The starting design is a 90-residue helical minibinder against a core-binding (CB) domain-containing protein from Faecalitalea cylindroides.

Target: MAIYSRMHNGKKQWQYRTYYKAIDGSRKQKNSKWFDTKKEAVLEESVFIQRKKDEPYCNLTFKEVCDLWMEQNYRRLKPTTCYTKKVYINMLSPFHDIKIENIKSVDVDTFFESKKSKS

Starting design: MKINKLLDEIFKELKKLKLDKKDKKTVKEIEQMIEKLKKNKGKHKDIYLFYIDIFFLNVIIFSFSNSKKNEKIYKKISKIFKKIFKILKQ

The binder's third helix lays Ile52, Phe55, Phe56 and Val59 against a hydrophobic target surface that includes Trp69, Tyr88 and Leu92. Its fourth helix runs along a more polar stretch, pairing binder Lys82 with target Asp109. All structures and binding outcomes here are computed, not measured.

## Mutant 1

Against the starting design, phenylalanine in place of Met33, arginine in place of Lys36 and tyrosine in place of Phe62 are predicted to leave a poorer binder. On the second helix, position 33 still only grazes target Lys85, and position 36 keeps a positive charge near target Arg76. Binder Tyr62 retains its packing and adds hydrogen bonds to the backbone of target Lys115 and Lys116, so the contacts do not explain the decline.

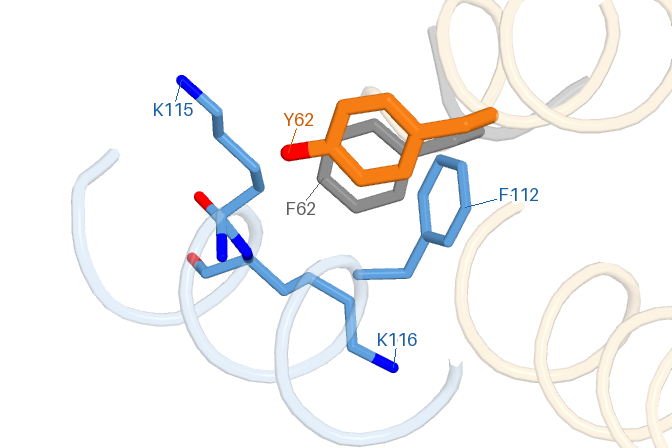
Tyrosine in place of binder Phe62 beside target Phe112, Lys115 and Lys116, with the old side chain gray, the new one orange and the target blue. Throughout, dashed lines are the polar contacts of just the one model drawn; the description keeps to bonds found in a majority of the models.

## Mutant 2

With leucine in place of Tyr51 and arginine in place of Lys82, much predicted affinity is lost. Binder Leu51 still meets target Ile100, but Arg82 trades the salt bridge with target Asp109 for a hydrogen bond to the Ile103 backbone. The binder shifts, separating its Val59 from target Phe112. Keeping a charge evidently need not keep its partner.

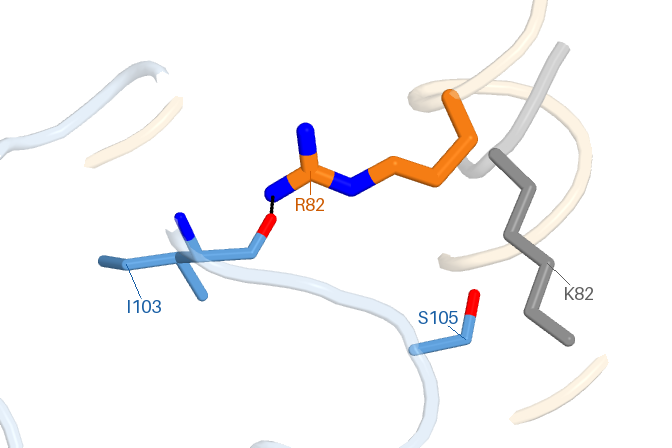
Arginine in place of binder Lys82 near target Ile103 and Ser105, with the old binder laid onto the new pose.

## Mutant 3

Due to valine in place of Tyr48 and tryptophan in place of Phe56, the modelled interaction is severely undermined. No reliable bound arrangement emerges. Previously, binder Tyr48 covered target Tyr57 and Val65, while Phe56 sat among target Trp69, Lys85, Tyr88 and Ile89. Either shrinking the first ring or enlarging the second could spoil the fit.

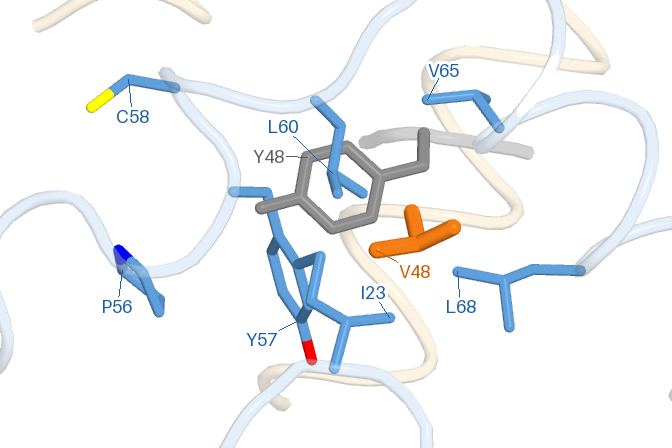
Valine in place of binder Tyr48 near target Tyr57, Cys58 and Val65.

## Mutant 4

Phenylalanine in place of Leu49 and aspartate in place of Lys86 amount to a predicted gain for binding. Binder Leu49 reached only target Trp69, whereas the broader ring also covers Val65, Leu68 and Gln72. On the fourth helix, position 86 had no lasting partner and now hydrogen-bonds to target Ser105. Either may help, and both carry forward into the current lead.

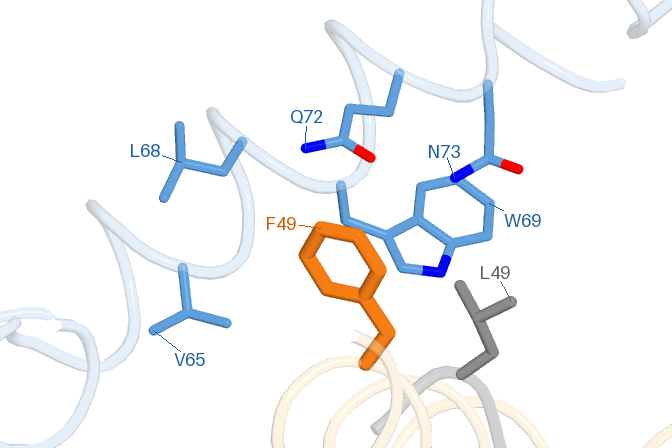
Phenylalanine in place of binder Leu49 against target Val65, Leu68, Trp69 and Gln72.

## Mutant 5

With leucine in place of Tyr48 and phenylalanine in place of Asp86, predicted binding persists about unchanged. Binder Leu48 keeps target Tyr57 and exchanges Cys58 and Ile100 for Val65, while Phe86 gives up the bond to target Ser105. The binder shifts, and a new salt bridge from its Glu29 to target Lys85 may help offset the losses. Neither mutation is kept.

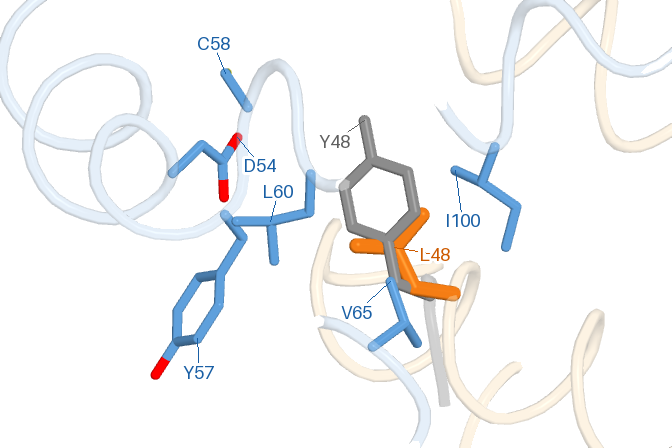
Leucine in place of binder Tyr48 near target Tyr57, Cys58, Val65 and Ile100.

## Mutant 6

Introduced into the current lead, leucine in place of both Phe49 and Phe56 produces a large predicted loss in binding. Both binder rings leaned on target Trp69, and without them the placement becomes uncertain. Since the starting design docks with Leu49, suspicion falls on position 56, where leucine may fill too little space.

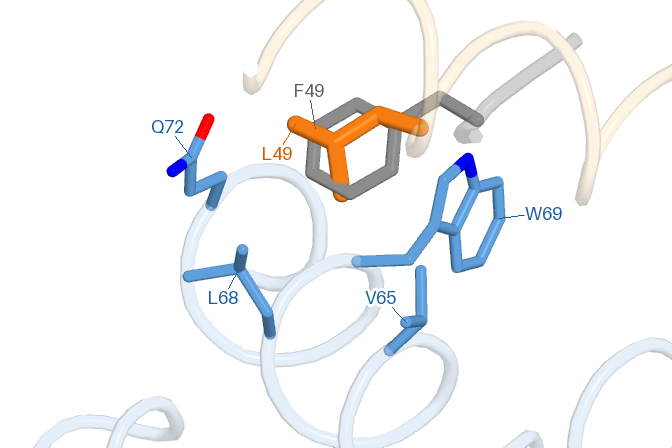
Leucine in place of binder Phe49 near target Val65, Leu68, Trp69 and Gln72.

## Mutant 7

Against the current lead, aspartate in place of Lys75, serine in place of Lys82 and tryptophan in place of Phe85 are predicted to give a better binder. Binder Asp75 turns a like-charge encounter with target Lys116 into a salt bridge, though it lies near target Glu113. Ser82 hydrogen-bonds to target Asp109, where the lysine had been resting on Ser105. Trp85 keeps most of the old packing and, having a ring NH to donate, bonds to the backbone of target Ile103. All three join the lead, their separate contributions unknown.

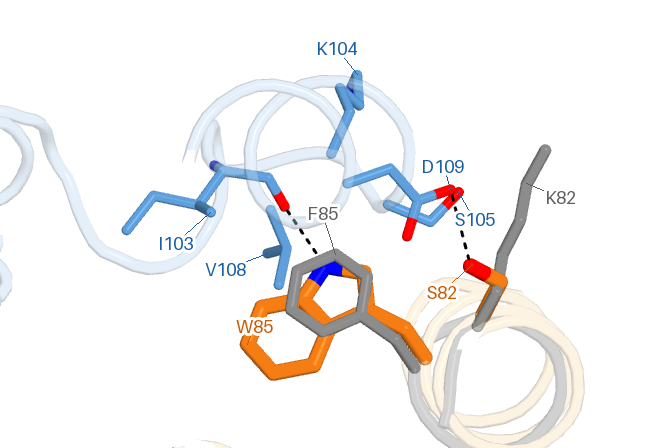
Tryptophan in place of binder Phe85 and serine in place of Lys82, along target Ile103, Lys104, Ser105 and Asp109.

## Mutant 8

As a result of isoleucine in place of Tyr48 and valine in place of Phe56, predicted affinity drops sharply. The complex has no dependable geometry. Valine probably cannot span target Trp69, Tyr88 and Ile89 as the ring does, though binder Ile48 may share the blame.

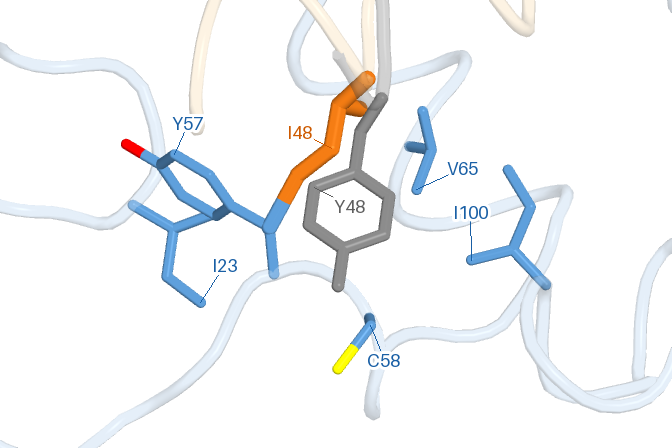
Isoleucine in place of binder Tyr48 near target Tyr57, Cys58 and Ile100.

## Mutant 9

Due to phenylalanine in place of Tyr48 and threonine in place of Val59, the modelled interaction is greatly weakened. The binder moves, with Phe48 losing target Cys58 and Thr59 losing target Leu92 and Phe112. Threonine has valine's shape, but its hydroxyl is probably costly to bury among these nonpolar side chains.

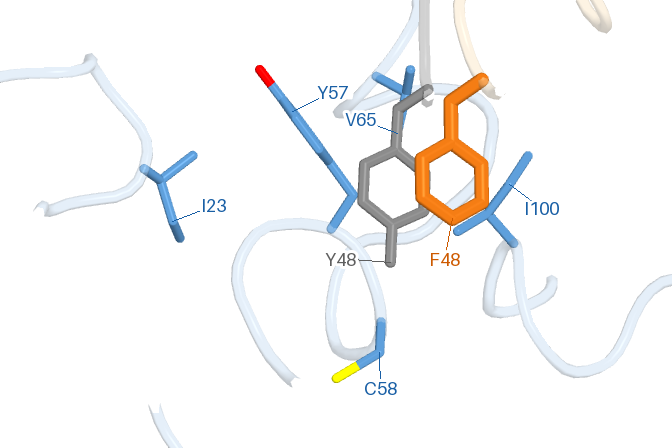
Phenylalanine in place of binder Tyr48 near target Tyr57, Cys58 and Ile100.

## Mutant 10

Threonine in place of Asp53 and arginine in place of Asn58 count as a predicted loss for binding. Binder Arg58 keeps target Phe112 and adds packing on Val108 and a salt bridge with Asp109. Binder Thr53, however, only brushes target Trp69, to which the aspartate was hydrogen-bonded. That missing bond may outweigh the additions.

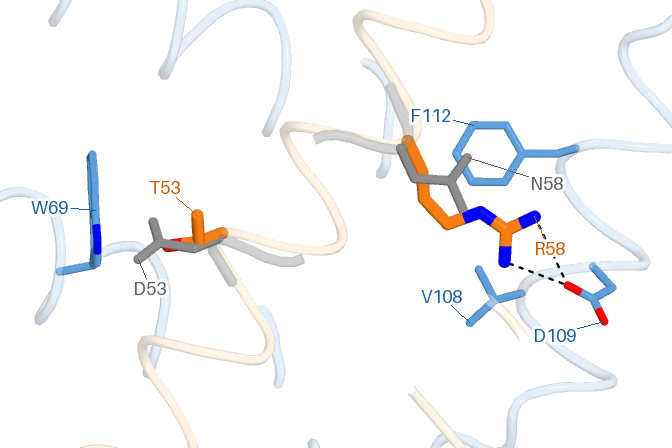
Arginine in place of binder Asn58 and threonine in place of Asp53, with target Trp69, Val108, Asp109 and Phe112.

## Mutant 11

With glycine in place of Phe62 and aspartate in place of Ser78, binding is expected to deteriorate badly. No convincing complex results. Glycine removes the binder ring that lay on target Phe112, Lys115 and Lys116, and tends to loosen helices. Aspartate may also repel target Asp109, which the serine lightly touched.

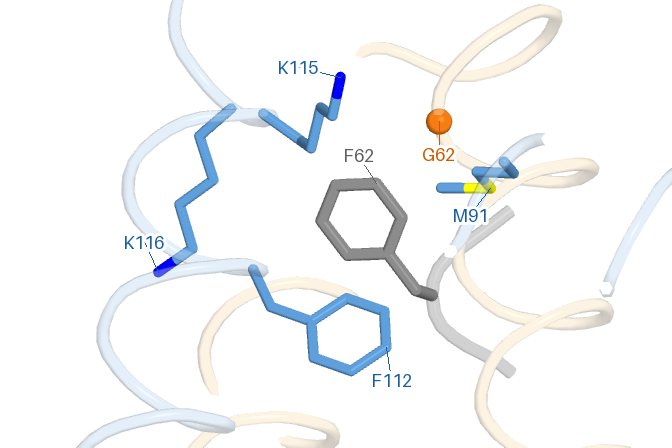
Glycine in place of binder Phe62 near target Phe112, Lys115 and Lys116, with the mutant laid onto the earlier pose.

## Mutant 12

Introduced into the current lead, lysine in place of Tyr48 and threonine in place of Val59 produce a predicted loss in binding. Binder Lys48 gives up target Tyr57 and Ile100 while gaining Val65, and Thr59 again misses target Leu92. The binder shifts, detaching its Trp85 from target Ile103. This fits a nonpolar preference at 59, although threonine is never tested alone.

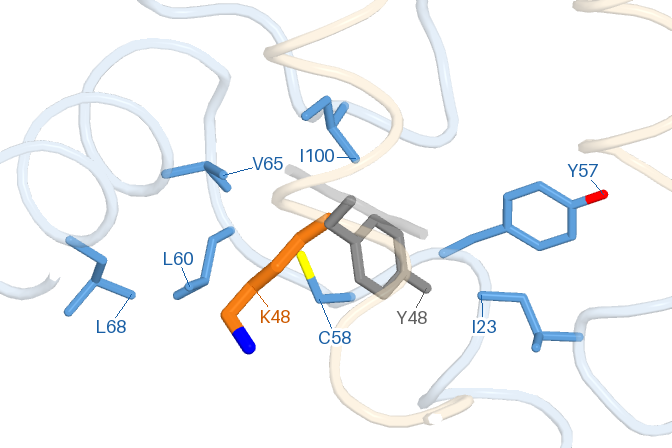
Lysine in place of binder Tyr48 near target Tyr57, Cys58, Val65 and Ile100.

## Mutant 13

Against the current lead, valine in place of Phe49 and lysine in place of Phe55 are predicted to leave a far poorer binder. Its position on the target is unresolved. Binder Phe55 nestled among target Phe62, Leu92, Phe95 and Val108, a greasy setting likely to reject a charge. Valine also offers target Trp69 less surface than a ring.

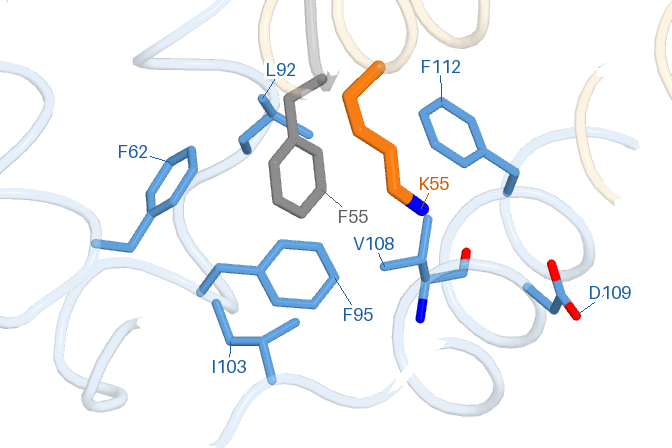
Lysine in place of binder Phe55 among target Phe62, Leu92, Phe95 and Val108, with the mutant laid onto the earlier pose.

## Mutant 14

With tryptophan in place of Phe49 and alanine in place of Phe62, much predicted affinity is lost. Binder Trp49 misses target Val65, and binder Asp53 and Phe56 both leave target Trp69, perhaps displaced by the larger ring. Binder Ala62 still touches target Phe112 but falls short of Lys115 and Lys116.

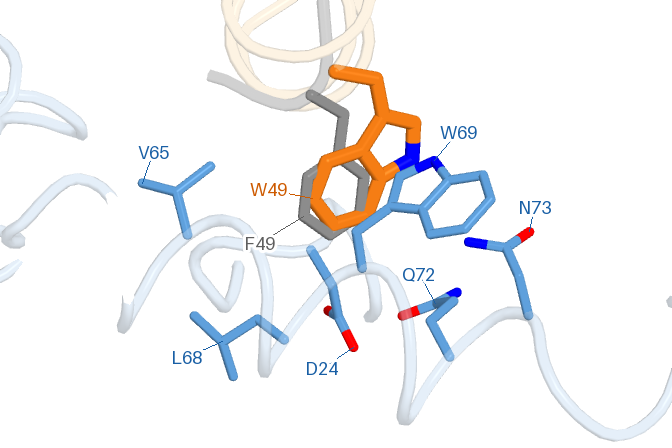
Tryptophan in place of binder Phe49 beside target Val65, Leu68, Trp69 and Gln72.

## Mutant 15

Due to proline in place of His44 and arginine in place of Asn58, the modelled interaction is reinforced. Binder Arg58 again adds target Val108 and Asp109 to its Phe112 contact, its long chain suiting a spot where nonpolar surface borders an acid. Binder Asn66 also bonds to the backbone of target Lys115 and Ser117. Neither residue at 44 has a lasting target contact, so arginine is the likelier contributor, and Thr53 the likelier liability in mutant 10. Both mutations join the lead.

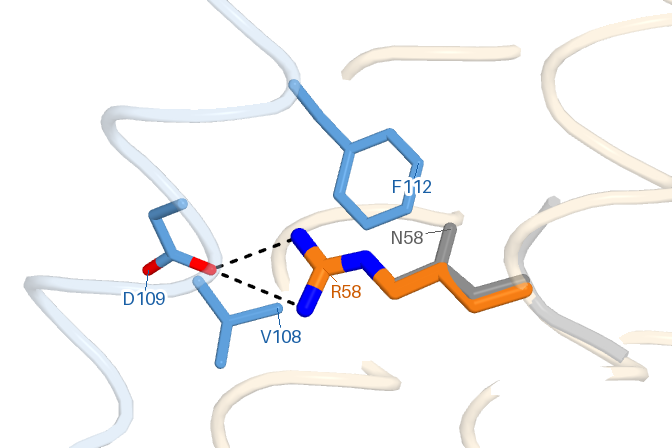
Arginine in place of binder Asn58 beside target Val108, Asp109 and Phe112.

## Mutant 16

Serine in place of Thr26 and asparagine in place of Lys43 amount to a predicted loss for binding. Neither position, on the second helix and the following loop, steadily touches the target before or after. Yet binder Phe49 loses target Val65, and binder Phe62 and Asn66 lose target Lys115. The effect seems indirect, and its cause is unclear.

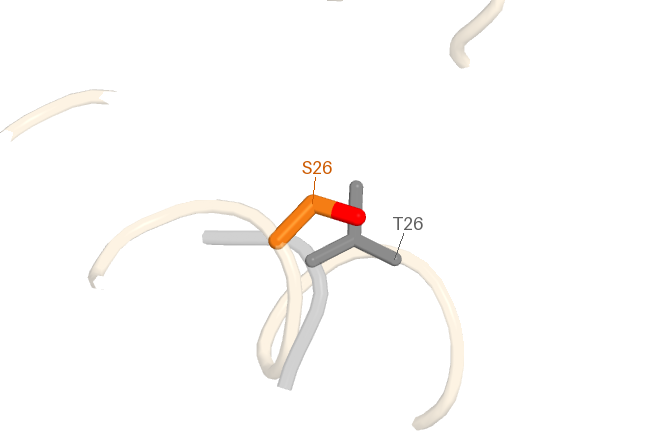
Serine in place of binder Thr26, with no target residue close enough to draw.

## Mutant 17

With tryptophan in place of Phe56 and phenylalanine in place of Val59, binding is expected to deteriorate steeply. Both positions keep their partners, and binder Phe59 adds target Phe111. However, binder Phe62 comes away from target Phe112, Lys115 and Lys116, suggesting that the extra bulk props the end of the helix off the surface.

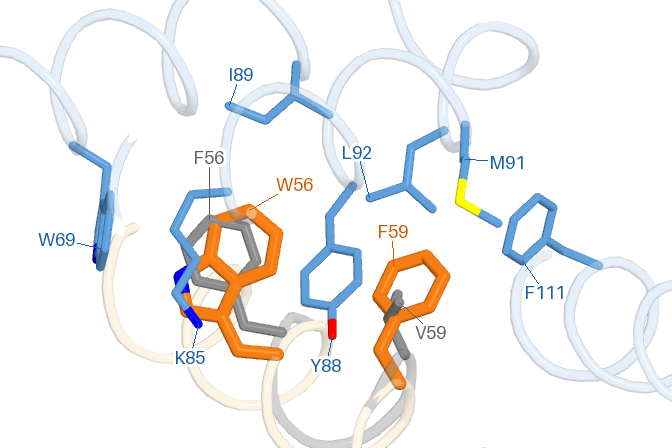
Phenylalanine in place of binder Val59 and tryptophan in place of Phe56, among target Trp69, Tyr88, Leu92 and Phe111.

## Mutant 18

Introduced into the current lead, tyrosine in place of Phe49 and serine in place of Trp85 produce a large predicted loss in binding. Binder Tyr49 hydrogen-bonds to target Gln72 but loses Leu68, while binder Ile52 and Asp53 leave target Trp69. Ser85 merely skims target Ser105, giving up tryptophan's packing and its bond to target Ile103. The new polar contact probably cannot repay these losses.

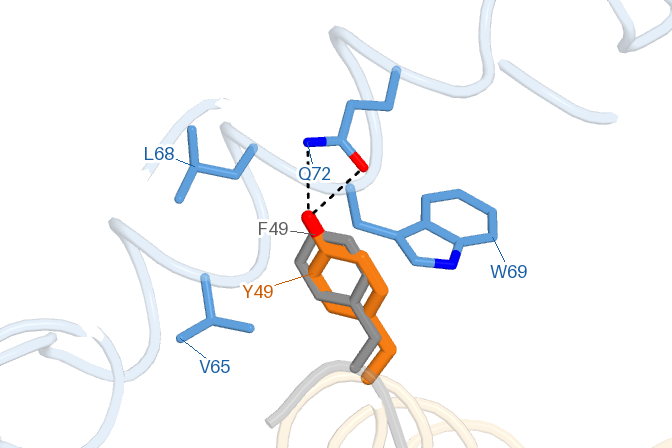
Tyrosine in place of binder Phe49 beside target Val65, Leu68, Trp69 and Gln72.

## The resulting design

Mutant 15 is the best overall, predicted to bind far better than the start and with a confidently modelled interface. It carries Pro44, Phe49, Arg58, Asp75, Ser82, Trp85 and Asp86.

Final design: MKINKLLDEIFKELKKLKLDKKDKKTVKEIEQMIEKLKKNKGKPKDIYFFYIDIFFLRVIIFSFSNSKKNEKIYDKISKIFSKIWDILKQ

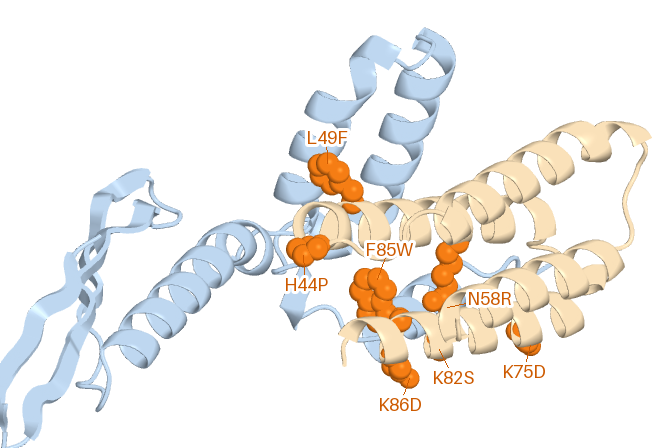
The final complex, with the target pale blue, the binder pale orange and side chains that differ from the start as orange spheres.

## What this target wants

The predictions favor a closely fitted hydrophobic third helix, with phenylalanine at binder positions 49, 55, 56 and 62, isoleucine at 52 and valine at 59. These cover the target from Val65 and Trp69, across Tyr88 and Leu92, to Phe112. At 48, tyrosine serves, and only the mutant with leucine holds level.

Around this core, they favor matched polar partners: binder Asp53 for target Trp69, Arg58 and Ser82 for target Asp109, and Asp75 for target Lys116. Binder Trp85 and Asp86 suit the target's Ile103 to Ser105 stretch.

Because the mutations come in groups, these preferences remain inferences. The predictions argue against changing the size of the ring at 56, cutting back 62 or 85, adding bulk or a hydroxyl at 59, and burying a charge at 55.